# Substitutions in a minibinder against hydroxymyristoyl-ACP dehydratase

Target, hydroxymyristoyl-ACP dehydratase from Caulobacteraceae: MTKDQIARAIPHAGAMNLLHAVTGGDRDWIACTAVSHRDPANPLRHDGRLPSSAGAEYAAQAIALHAQLTGIEKEPRRGFLAVVNNLTWTRDRLDQVAGDLEVRAEQLAATGAALQYAITLVGDGQVLVMGELMVALERA

Starting design, a 79-residue minibinder: MKKKKKFVVKIDITDGNTGATYKVTAEVEEDGDVTVKTDKFTYKVKKLDADSDYYEIEITSNDTGDTYYIYISLFYFAR

The predicted pose of the binder on its target:
Amino acid sequence: MTKDQIARAIPHAGAMNLLHAVTGGDRDWIACTAVSHRDPANPLRHDGRLPSSAGAEYAAQAIALHAQLTGIEKEPRRGFLAVVNNLTWTRDRLDQVAGDLEVRAEQLAATGAALQYAITLVGDGQVLVMGELMVALERA
Amino acid sequence: MKKKKKFVVKIDITDGNTGATYKVTAEVEEDGDVTVKTDKFTYKVKKLDADSDYYEIEITSNDTGDTYYIYISLFYFAR
Repeated sequence: MTKDQIARAIPHAGAMNLLHAVTGGDRDWIACTAVSHRDPANPLRHDGRLPSSAGAEYAAQAIALHAQLTGIEKEPRRGFLAVVNNLTWTRDRLDQVAGDLEVRAEQLAATGAALQYAITLVGDGQVLVMGELMVALERA
Repeated sequence: MKKKKKFVVKIDITDGNTGATYKVTAEVEEDGDVTVKTDKFTYKVKKLDADSDYYEIEITSNDTGDTYYIYISLFYFAR
């Protein structure tokens, strides 16, 4: 799945579409790559620096893709990132990562009201960001 | 009847380099920016892009001035 296909699958547009490609997955998980951390026009940069906490948004986009591709939702619904839990990082900024980012989201639970995922970002052979995210689903 | 919606976001972050931990419960209003100051930190919520439902939560330590950013988006599962 390419960047153009990703842009059609989730509501993120232009520079806010952070992912590059889907590289793997099944009903329980998705893996994506990203190159946007090296883009000086990345809208999440502050003073030219992409904070590692932005990794939560990278993972949230992967979760949205996973939910779309697996058909977890039968109807169009609003969802939003409602819980960012135990989010931590090993570097202050992602823009200094030379290689591609690898974004992995693994589904921990799915209910009619919420999706829960464990997330990891890897770059330059290191785990850069880890955490758990919950996406809340607006009632149908 | 339409209602202005508020979203509650719960954030628990730890800076792995300093060990500093922040637990934030933020109210996000669909139409407006919000600034909240607590004993330990100040957070600001603002819309990042007028044409999308992207929000930035800026968390600043009152003690150190250290600042962290969390981004949230509203999204639809497409048909």

The site centres on the target strand running from Arg77 to Trp89. Binder residues 10 to 16 pair with its later part through backbone hydrogen bonds, while binder Phe75 and Phe77 pair with its beginning. Binder residues 69 to 78 also reach the target helix carrying Glu57, Ala64 and Gln68, and a loop carrying Leu44 and His46.

All structures and binding effects here are computed predictions, not laboratory measurements. Each variant is built on and compared with the parent sequence, meaning the best design so far.

## Variant 1: p.Ile13Val + p.Tyr54Glu

For the binder in complex with the target, p.Ile13Val + p.Tyr54Glu is predicted to be an affinity-reducing change. Binder Val13 keeps the isoleucine's contacts with target Leu87 and Trp89. Binder Tyr54 lies against target His12 and Met16 and hydrogen-bonds to Glu57. The new glutamate bonds to His12 instead and puts a negative charge beside Glu57. Repulsion is a plausible cost, although the smaller valine may contribute. The starting design remains the parent sequence.

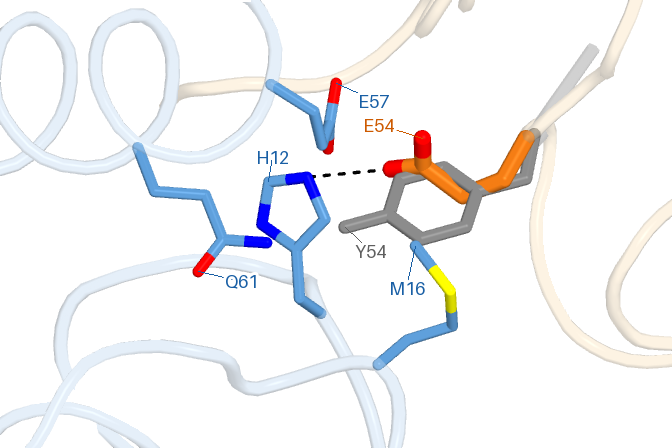
Close-up of p.Tyr54Glu, with the old side chain gray, the new one orange, and target His12, Met16, Glu57 and Gln61 blue. Throughout, dashed lines are the polar contacts of just the one model drawn; the discussion ignores those that don't recur across predictions.

## Variant 2: p.Tyr54Leu

In the prediction, the p.Tyr54Leu variant seems to bind about as strongly as the parent sequence. Leucine stays against target Met16 but gives up His12 and Glu57, including the hydrogen bond. The tyrosine hydroxyl therefore looks dispensable, suggesting that its loss alone does not explain the previous result. The substitution is not kept.

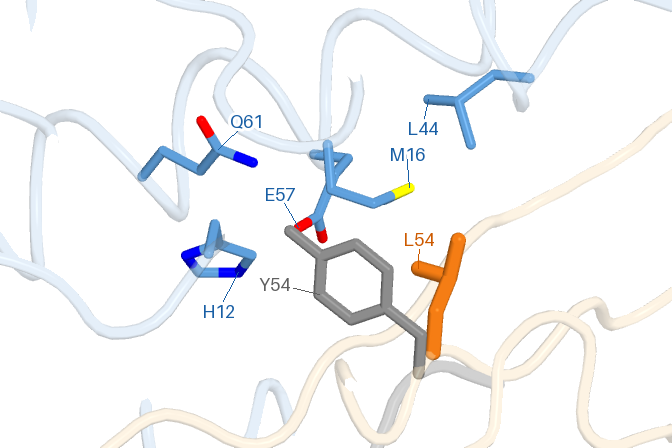
p.Tyr54Leu beside target His12, Met16, Leu44 and Glu57.

## Variant 3: p.Tyr71Lys + p.Tyr76Glu

Here p.Tyr71Lys + p.Tyr76Glu lowers predicted binding. Binder Tyr71 fits among target Leu44, Ala54 and Glu57, hydrogen-bonding to His46 and the Leu44 backbone. Lysine still reaches Leu44 and Glu57 but makes neither bond. On the next binder strand, Glu76 retains contact with target Arg78 and adds target Arg77. Losing the Tyr71 ring and hydroxyl seems the likelier cause, though the pair does not isolate it. Both substitutions are dropped.

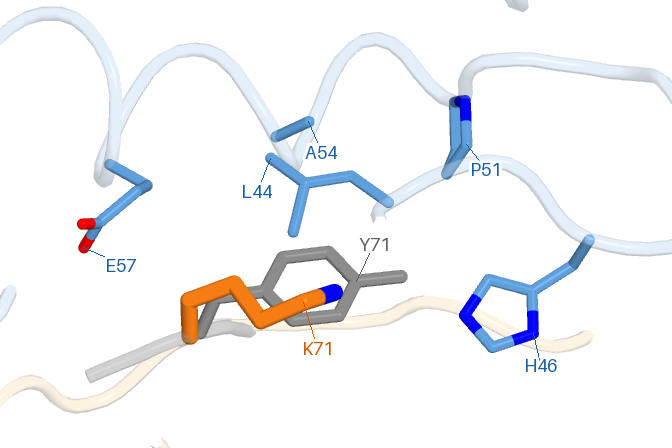
p.Tyr71Lys among target Leu44, His46, Ala54 and Glu57.

## Variant 4: p.Ile72Tyr + p.Arg79Ser

Here's what p.Ile72Tyr + p.Arg79Ser does to this binder: it lowers computed affinity. At binder strand position 72, tyrosine preserves the contact with target Leu81 and adds Phe80. The binder's last residue only grazes target Gln68 and Pro76 as arginine, and serine is similarly peripheral. These contacts do not explain the decline. The parent sequence stands.

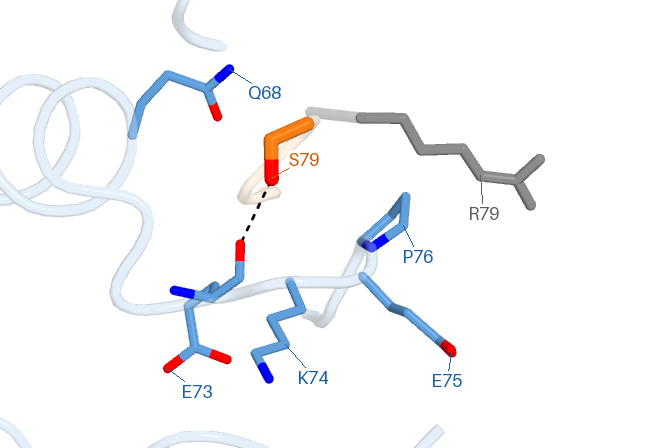
p.Arg79Ser near target Gln68, Lys74 and Pro76.

## Variant 5: p.Ala78Asn

In the modelled complex, p.Ala78Asn is an affinity-enhancing change. Ala78, in the binder's tail, bonds to target Gln68 through its backbone. Asparagine instead lies along target Lys74 and Glu75 and hydrogen-bonds to the target backbone from Glu73 to Glu75. A short amide can engage exposed peptide groups as a methyl cannot, which may account for the gain. Nearby, binder Phe75 picks up target Ala60 and Phe80. This variant becomes the parent sequence.

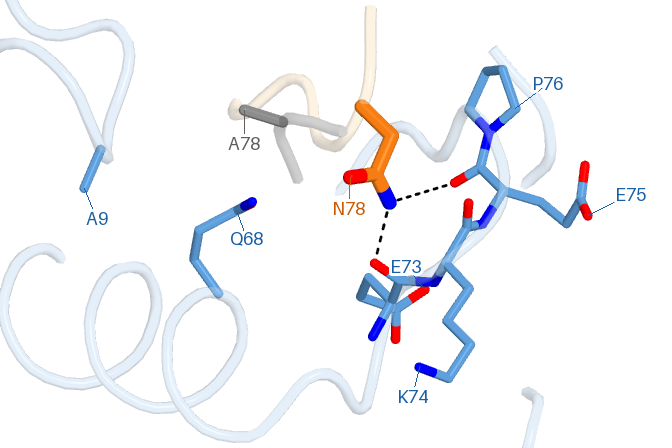
p.Ala78Asn with target Gln68, Glu73, Lys74 and Glu75.

## Variant 6: p.Tyr54Leu + p.Tyr55Phe

It seems from the model that the p.Tyr54Leu + p.Tyr55Phe variant binds about as strongly as the parent sequence. Leucine at binder position 54 keeps target Met16 and trades His12 for Leu44. Its strand neighbour, position 55, has no stable target contact with either ring, so removing that hydroxyl plausibly matters little. Neither substitution is carried forward.

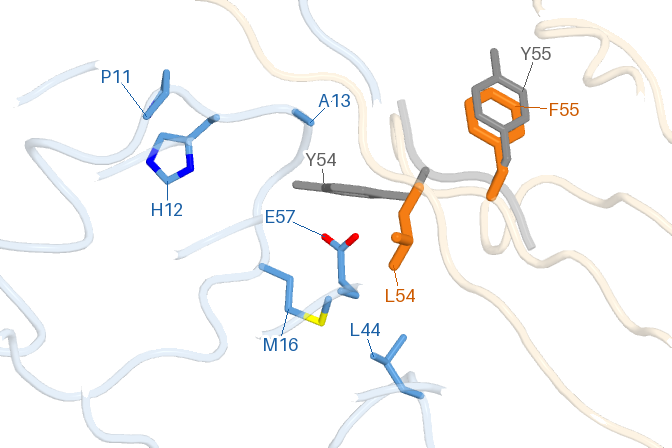
p.Tyr54Leu + p.Tyr55Phe with target His12, Met16 and Leu44.

## Variant 7: p.Asp12Glu

Here p.Asp12Glu is predicted to lower binding. Binder position 12 pairs backbone to backbone with target Val84, Asn86 and Leu87, and glutamate preserves both this pairing and the charge. Further along, the backbone of binder Thr14 loses its bond to target Thr88. The longer side chain may disturb the strand, but its own contacts offer no explanation. Asp12 stays.

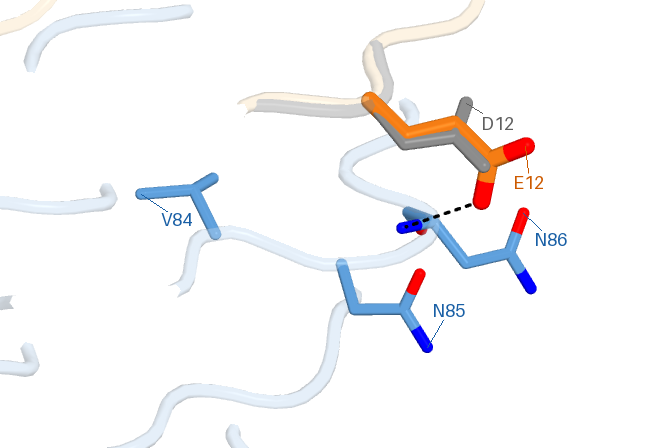
p.Asp12Glu alongside target Val84, Asn85 and Asn86.

## Variant 8: p.Ile70Leu + p.Asn78Tyr

The computed effect of p.Ile70Leu + p.Asn78Tyr on this binder is lower affinity. Binder Ile70 rests on target Val84, whereas leucine only brushes Ser53, Ala56 and Leu87. Binder Tyr78 loses the asparagine's bonds to the target loop at Glu73 to Glu75, leaving a backbone bond to Gln68. Either the looser strand packing or the released loop could be responsible, and the pair is discarded.

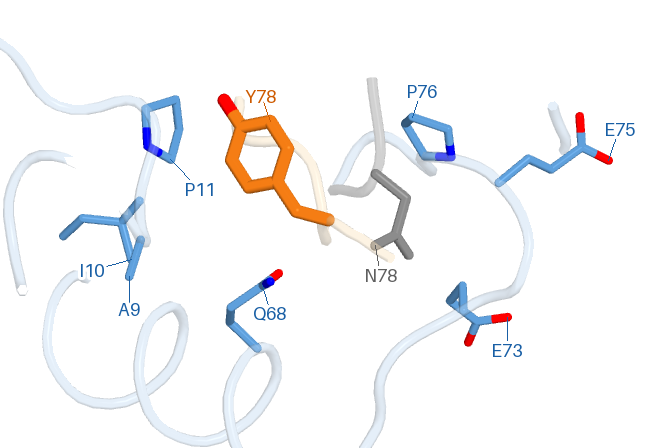
p.Asn78Tyr near target Gln68, Glu73, Glu75 and Pro76.

## Variant 9: p.Tyr69Arg + p.Asn78Gln

For the bound minibinder, p.Tyr69Arg + p.Asn78Gln is expected to be an affinity-reducing change. Binder Tyr69 covers target His46 and Pro51. Arginine leaves Pro51 and hydrogen-bonds to His46, while binder Glu56 and Tyr71 lose their own bonds to that histidine. Binder Gln78, a methylene longer than asparagine, turns from the target's Glu73 to Glu75 loop toward Ala9 and Ile10. Both new residues seem to displace useful interactions, and their effects cannot be separated. Neither is kept.

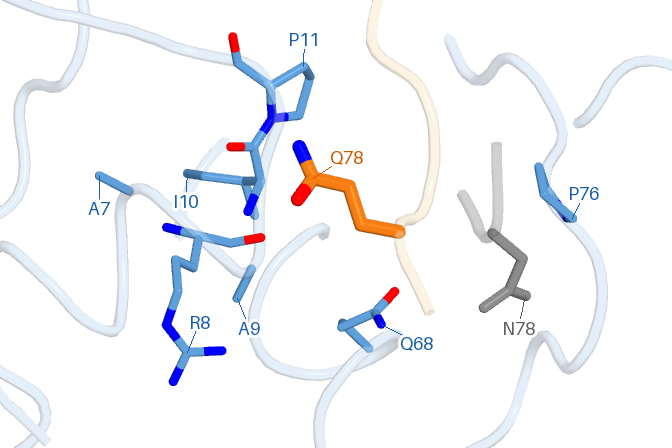
p.Asn78Gln with target Ala9, Ile10, Gln68 and Pro76.

## Variant 10: p.Tyr71Asn + p.Ile72Arg

The p.Tyr71Asn + p.Ile72Arg variant appears, by prediction, to bind far less strongly than the parent sequence. Binder Asn71 still touches target Leu44 and Glu57, but loses Ala54 and the hydrogen bonds to His46 and the Leu44 backbone. Binder Arg72 meets target Phe80 in place of Leu81. Making these adjacent strand residues more polar probably weakens packing on both faces of the strand, though neither is tested alone. The parent sequence is unchanged.

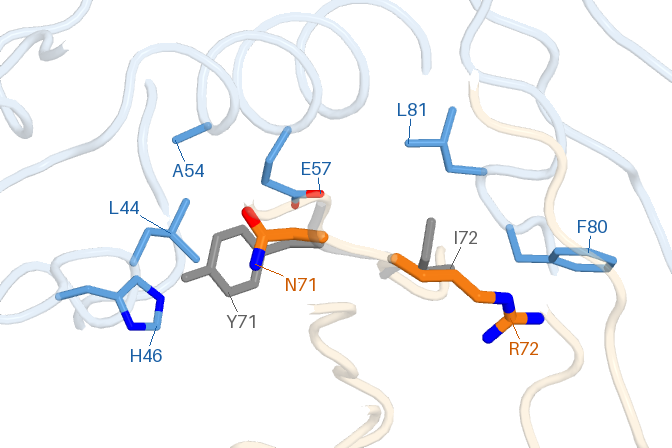
p.Tyr71Asn + p.Ile72Arg among target Leu44, His46, Glu57, Phe80 and Leu81.

## Variant 11: p.Tyr68Thr + p.Asn78Ser

Here p.Tyr68Thr + p.Asn78Ser keeps predicted binding steady. Threonine at binder position 68 largely withdraws from target Trp89, which gains a hydrogen bond from binder Asp15. Binder Ser78 gives up the target's Glu73 to Glu75 loop but bonds to Gln68 through both backbone and side chain. The loop contacts thus appear replaceable, perhaps because a small polar residue can find another partner, although the substitutions could also offset each other. The pair is not adopted.

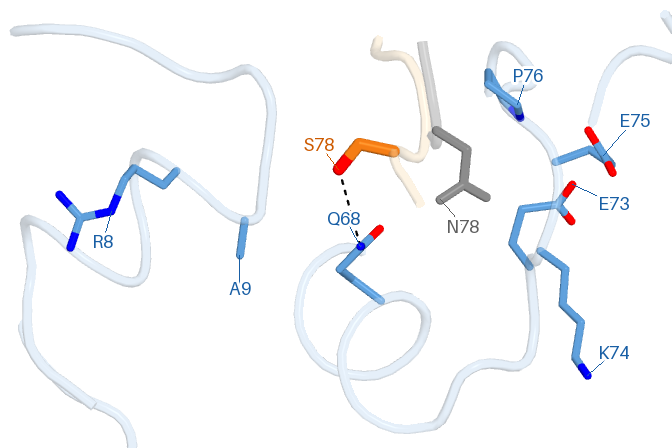
p.Asn78Ser beside target Gln68, Glu73, Lys74 and Glu75.

## Variant 12: p.Val9Thr + p.Phe77Leu

Here's what p.Val9Thr + p.Phe77Leu does to this binder: it sharply lowers modelled affinity. Binder Phe77 spans target Ala64, Ala67, Gln68 and Arg77. Leucine maintains the backbone pairing, but its packing is limited to target Ala64 and Leu137. Binder Val9 scarcely meets the target, while threonine bonds to the backbone of target Leu81; further along that binder strand, Thr14 loses its bond to target Thr88. Reduced coverage of the helix is a reasonable explanation, but a shifted first strand may share the blame. Both are dropped.

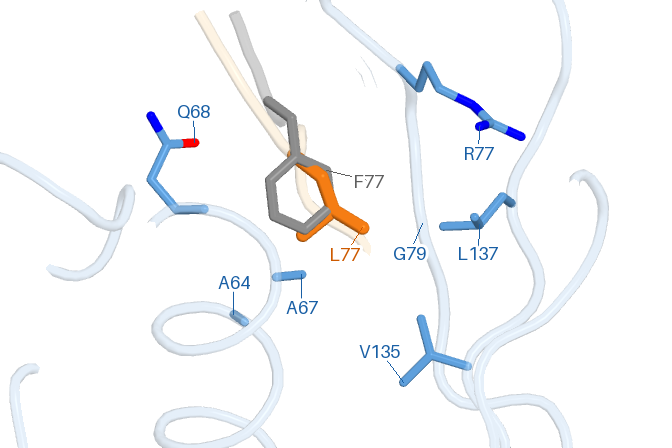
p.Phe77Leu among target Ala64, Ala67, Gln68, Arg77 and Leu137.

## Variant 13: p.Thr14Gln

In the computed complex, p.Thr14Gln is an affinity-neutral change. Either residue at this binder strand position bonds to target Leu87 and Thr88 through its main chain. Because those bonds survive, the side-chain exchange seems to matter little. Threonine is retained.

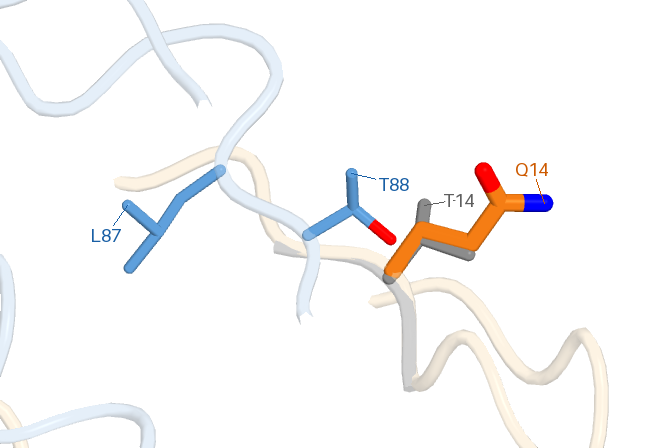
p.Thr14Gln alongside target Leu87 and Thr88.

## Variant 14: p.Phe77Trp

The prediction suggests that the p.Phe77Trp variant binds about as strongly as the parent sequence. Tryptophan preserves the phenylalanine's contacts, extends to target Ile72, Arg78, Gly79 and Leu137, and hydrogen-bonds to the backbone of target Ala64. The site evidently has room for a larger aromatic ring, yet the added contacts bring no clear predicted benefit. Phenylalanine may already supply the packing that matters, and it stays.

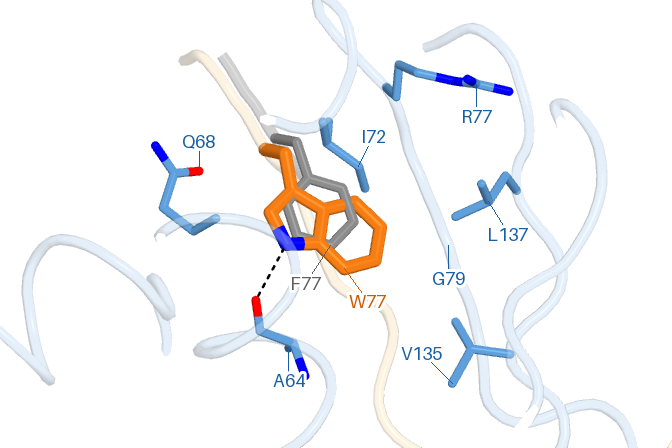
p.Phe77Trp among target Ala64, Gln68, Ile72, Gly79 and Leu137.

## Variant 15: p.Ser52Thr + p.Ser73Arg

Here p.Ser52Thr + p.Ser73Arg raises predicted binding. In the parent sequence, binder Ser73 hydrogen-bonds to target His12 and Glu57. Arginine forms a salt bridge with Glu57 and lies against Gln61 on the same helix. Binder loop position 52 makes no lasting target contact before or after, so the new charge pair is the likelier source of the gain, though it is not isolated. The gain comes despite binder Glu30 losing its salt bridge to target Arg78, and binder Tyr71 its bond to the target Leu44 backbone. Both substitutions enter the parent sequence.

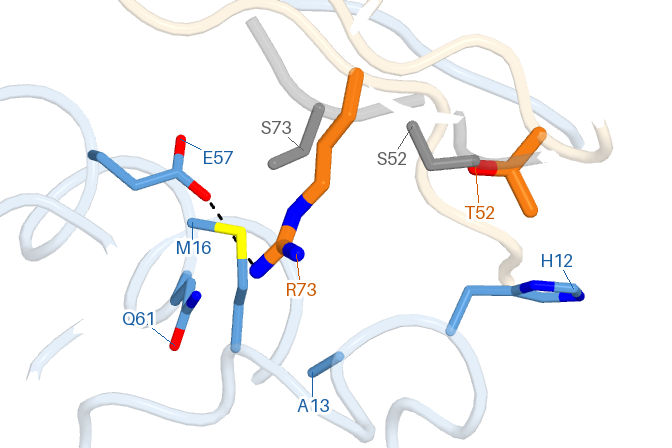
p.Ser52Thr + p.Ser73Arg with target His12, Glu57 and Gln61.

## Variant 16: p.Tyr54Leu

Applied to this binder, p.Tyr54Leu leaves expected affinity essentially unchanged. Binder Tyr54 now touches only target Met16, and leucine keeps that contact while adding Glu57. Elsewhere, binder Lys5 gains a salt bridge to target Glu138 as binder Ile70 loses target Val84. An uncharged side chain against Met16 again seems sufficient. The substitution is not taken up.

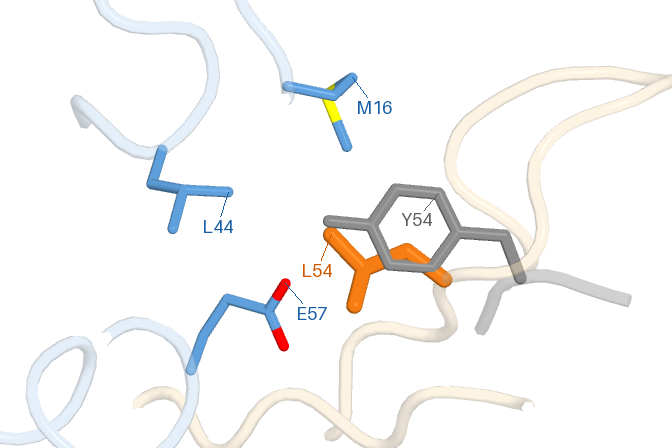
p.Tyr54Leu beside target Met16, Leu44 and Glu57.

## Variant 17: p.Val8Thr

For the binder in complex with the target, p.Val8Thr is predicted to be an affinity-neutral change. Valine and threonine have similar shapes, and from this position on the binder's first strand both merely skim target Phe80 and Ala82. The hydroxyl presumably has little to gain or disrupt. The parent sequence is kept.

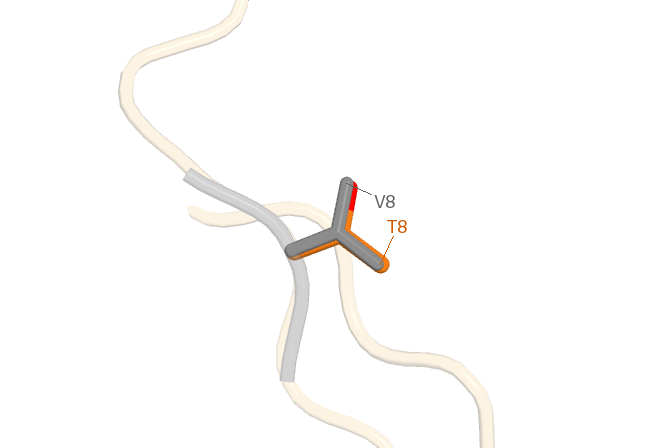
p.Val8Thr, with no target residue near enough to be drawn.

## The final design

The best design carries p.Ser52Thr + p.Ser73Arg + p.Ala78Asn: MKKKKKFVVKIDITDGNTGATYKVTAEVEEDGDVTVKTDKFTYKVKKLDADTDYYEIEITSNDTGDTYYIYIRLFYFNR

It is predicted to bind far better than the starting design, and its interface is modelled with confidence. In this model, binder Asn78 shows only a backbone bond to target Gln68, so its earlier contacts with the target loop are an uncertain explanation of its benefit.

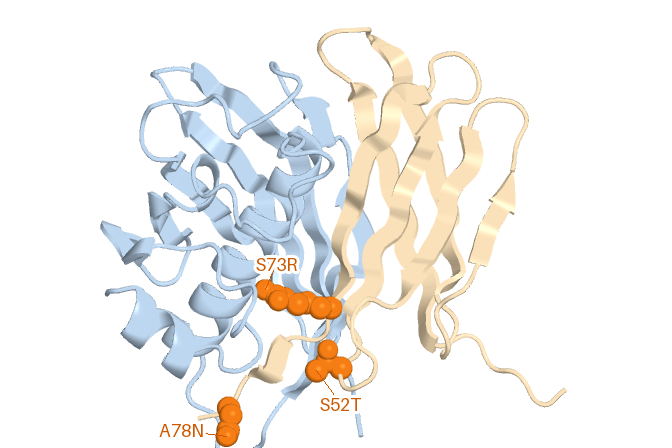
The final complex, with the target pale blue, the binder pale orange, and side chains that differ from the start as orange spheres.

## What this target wants from a binder

The predictions favor backbone pairing along both ends of the target's Arg77 to Trp89 strand, supported by nonpolar side chains: binder Ile11 and Ile70 at target Val84, binder Ile13 at target Leu87 and Trp89, and binder Ile72 at target Leu81. They also favor aromatics, with binder Tyr69 and Tyr71 around target His46, Phe75 against the target helix, and phenylalanine or tryptophan at binder position 77. The largest predicted losses involve replacing binder Tyr71 or Phe77 with a nonaromatic residue, each alongside another substitution.

Near target Glu57, the models prefer arginine at binder position 73 and accept tyrosine or leucine at 54, where an acid looks best avoided. Binder position 78 suits a small polar residue, with asparagine best supported and serine apparently tolerated; the variants carrying glutamine or tyrosine there fare worse. Binder positions 8, 14 and 55 tolerate the substitutions tried, but even glutamate for Asp12 lowers predicted affinity. Neither a conservative exchange nor a wider set of contacts ensures a better prediction.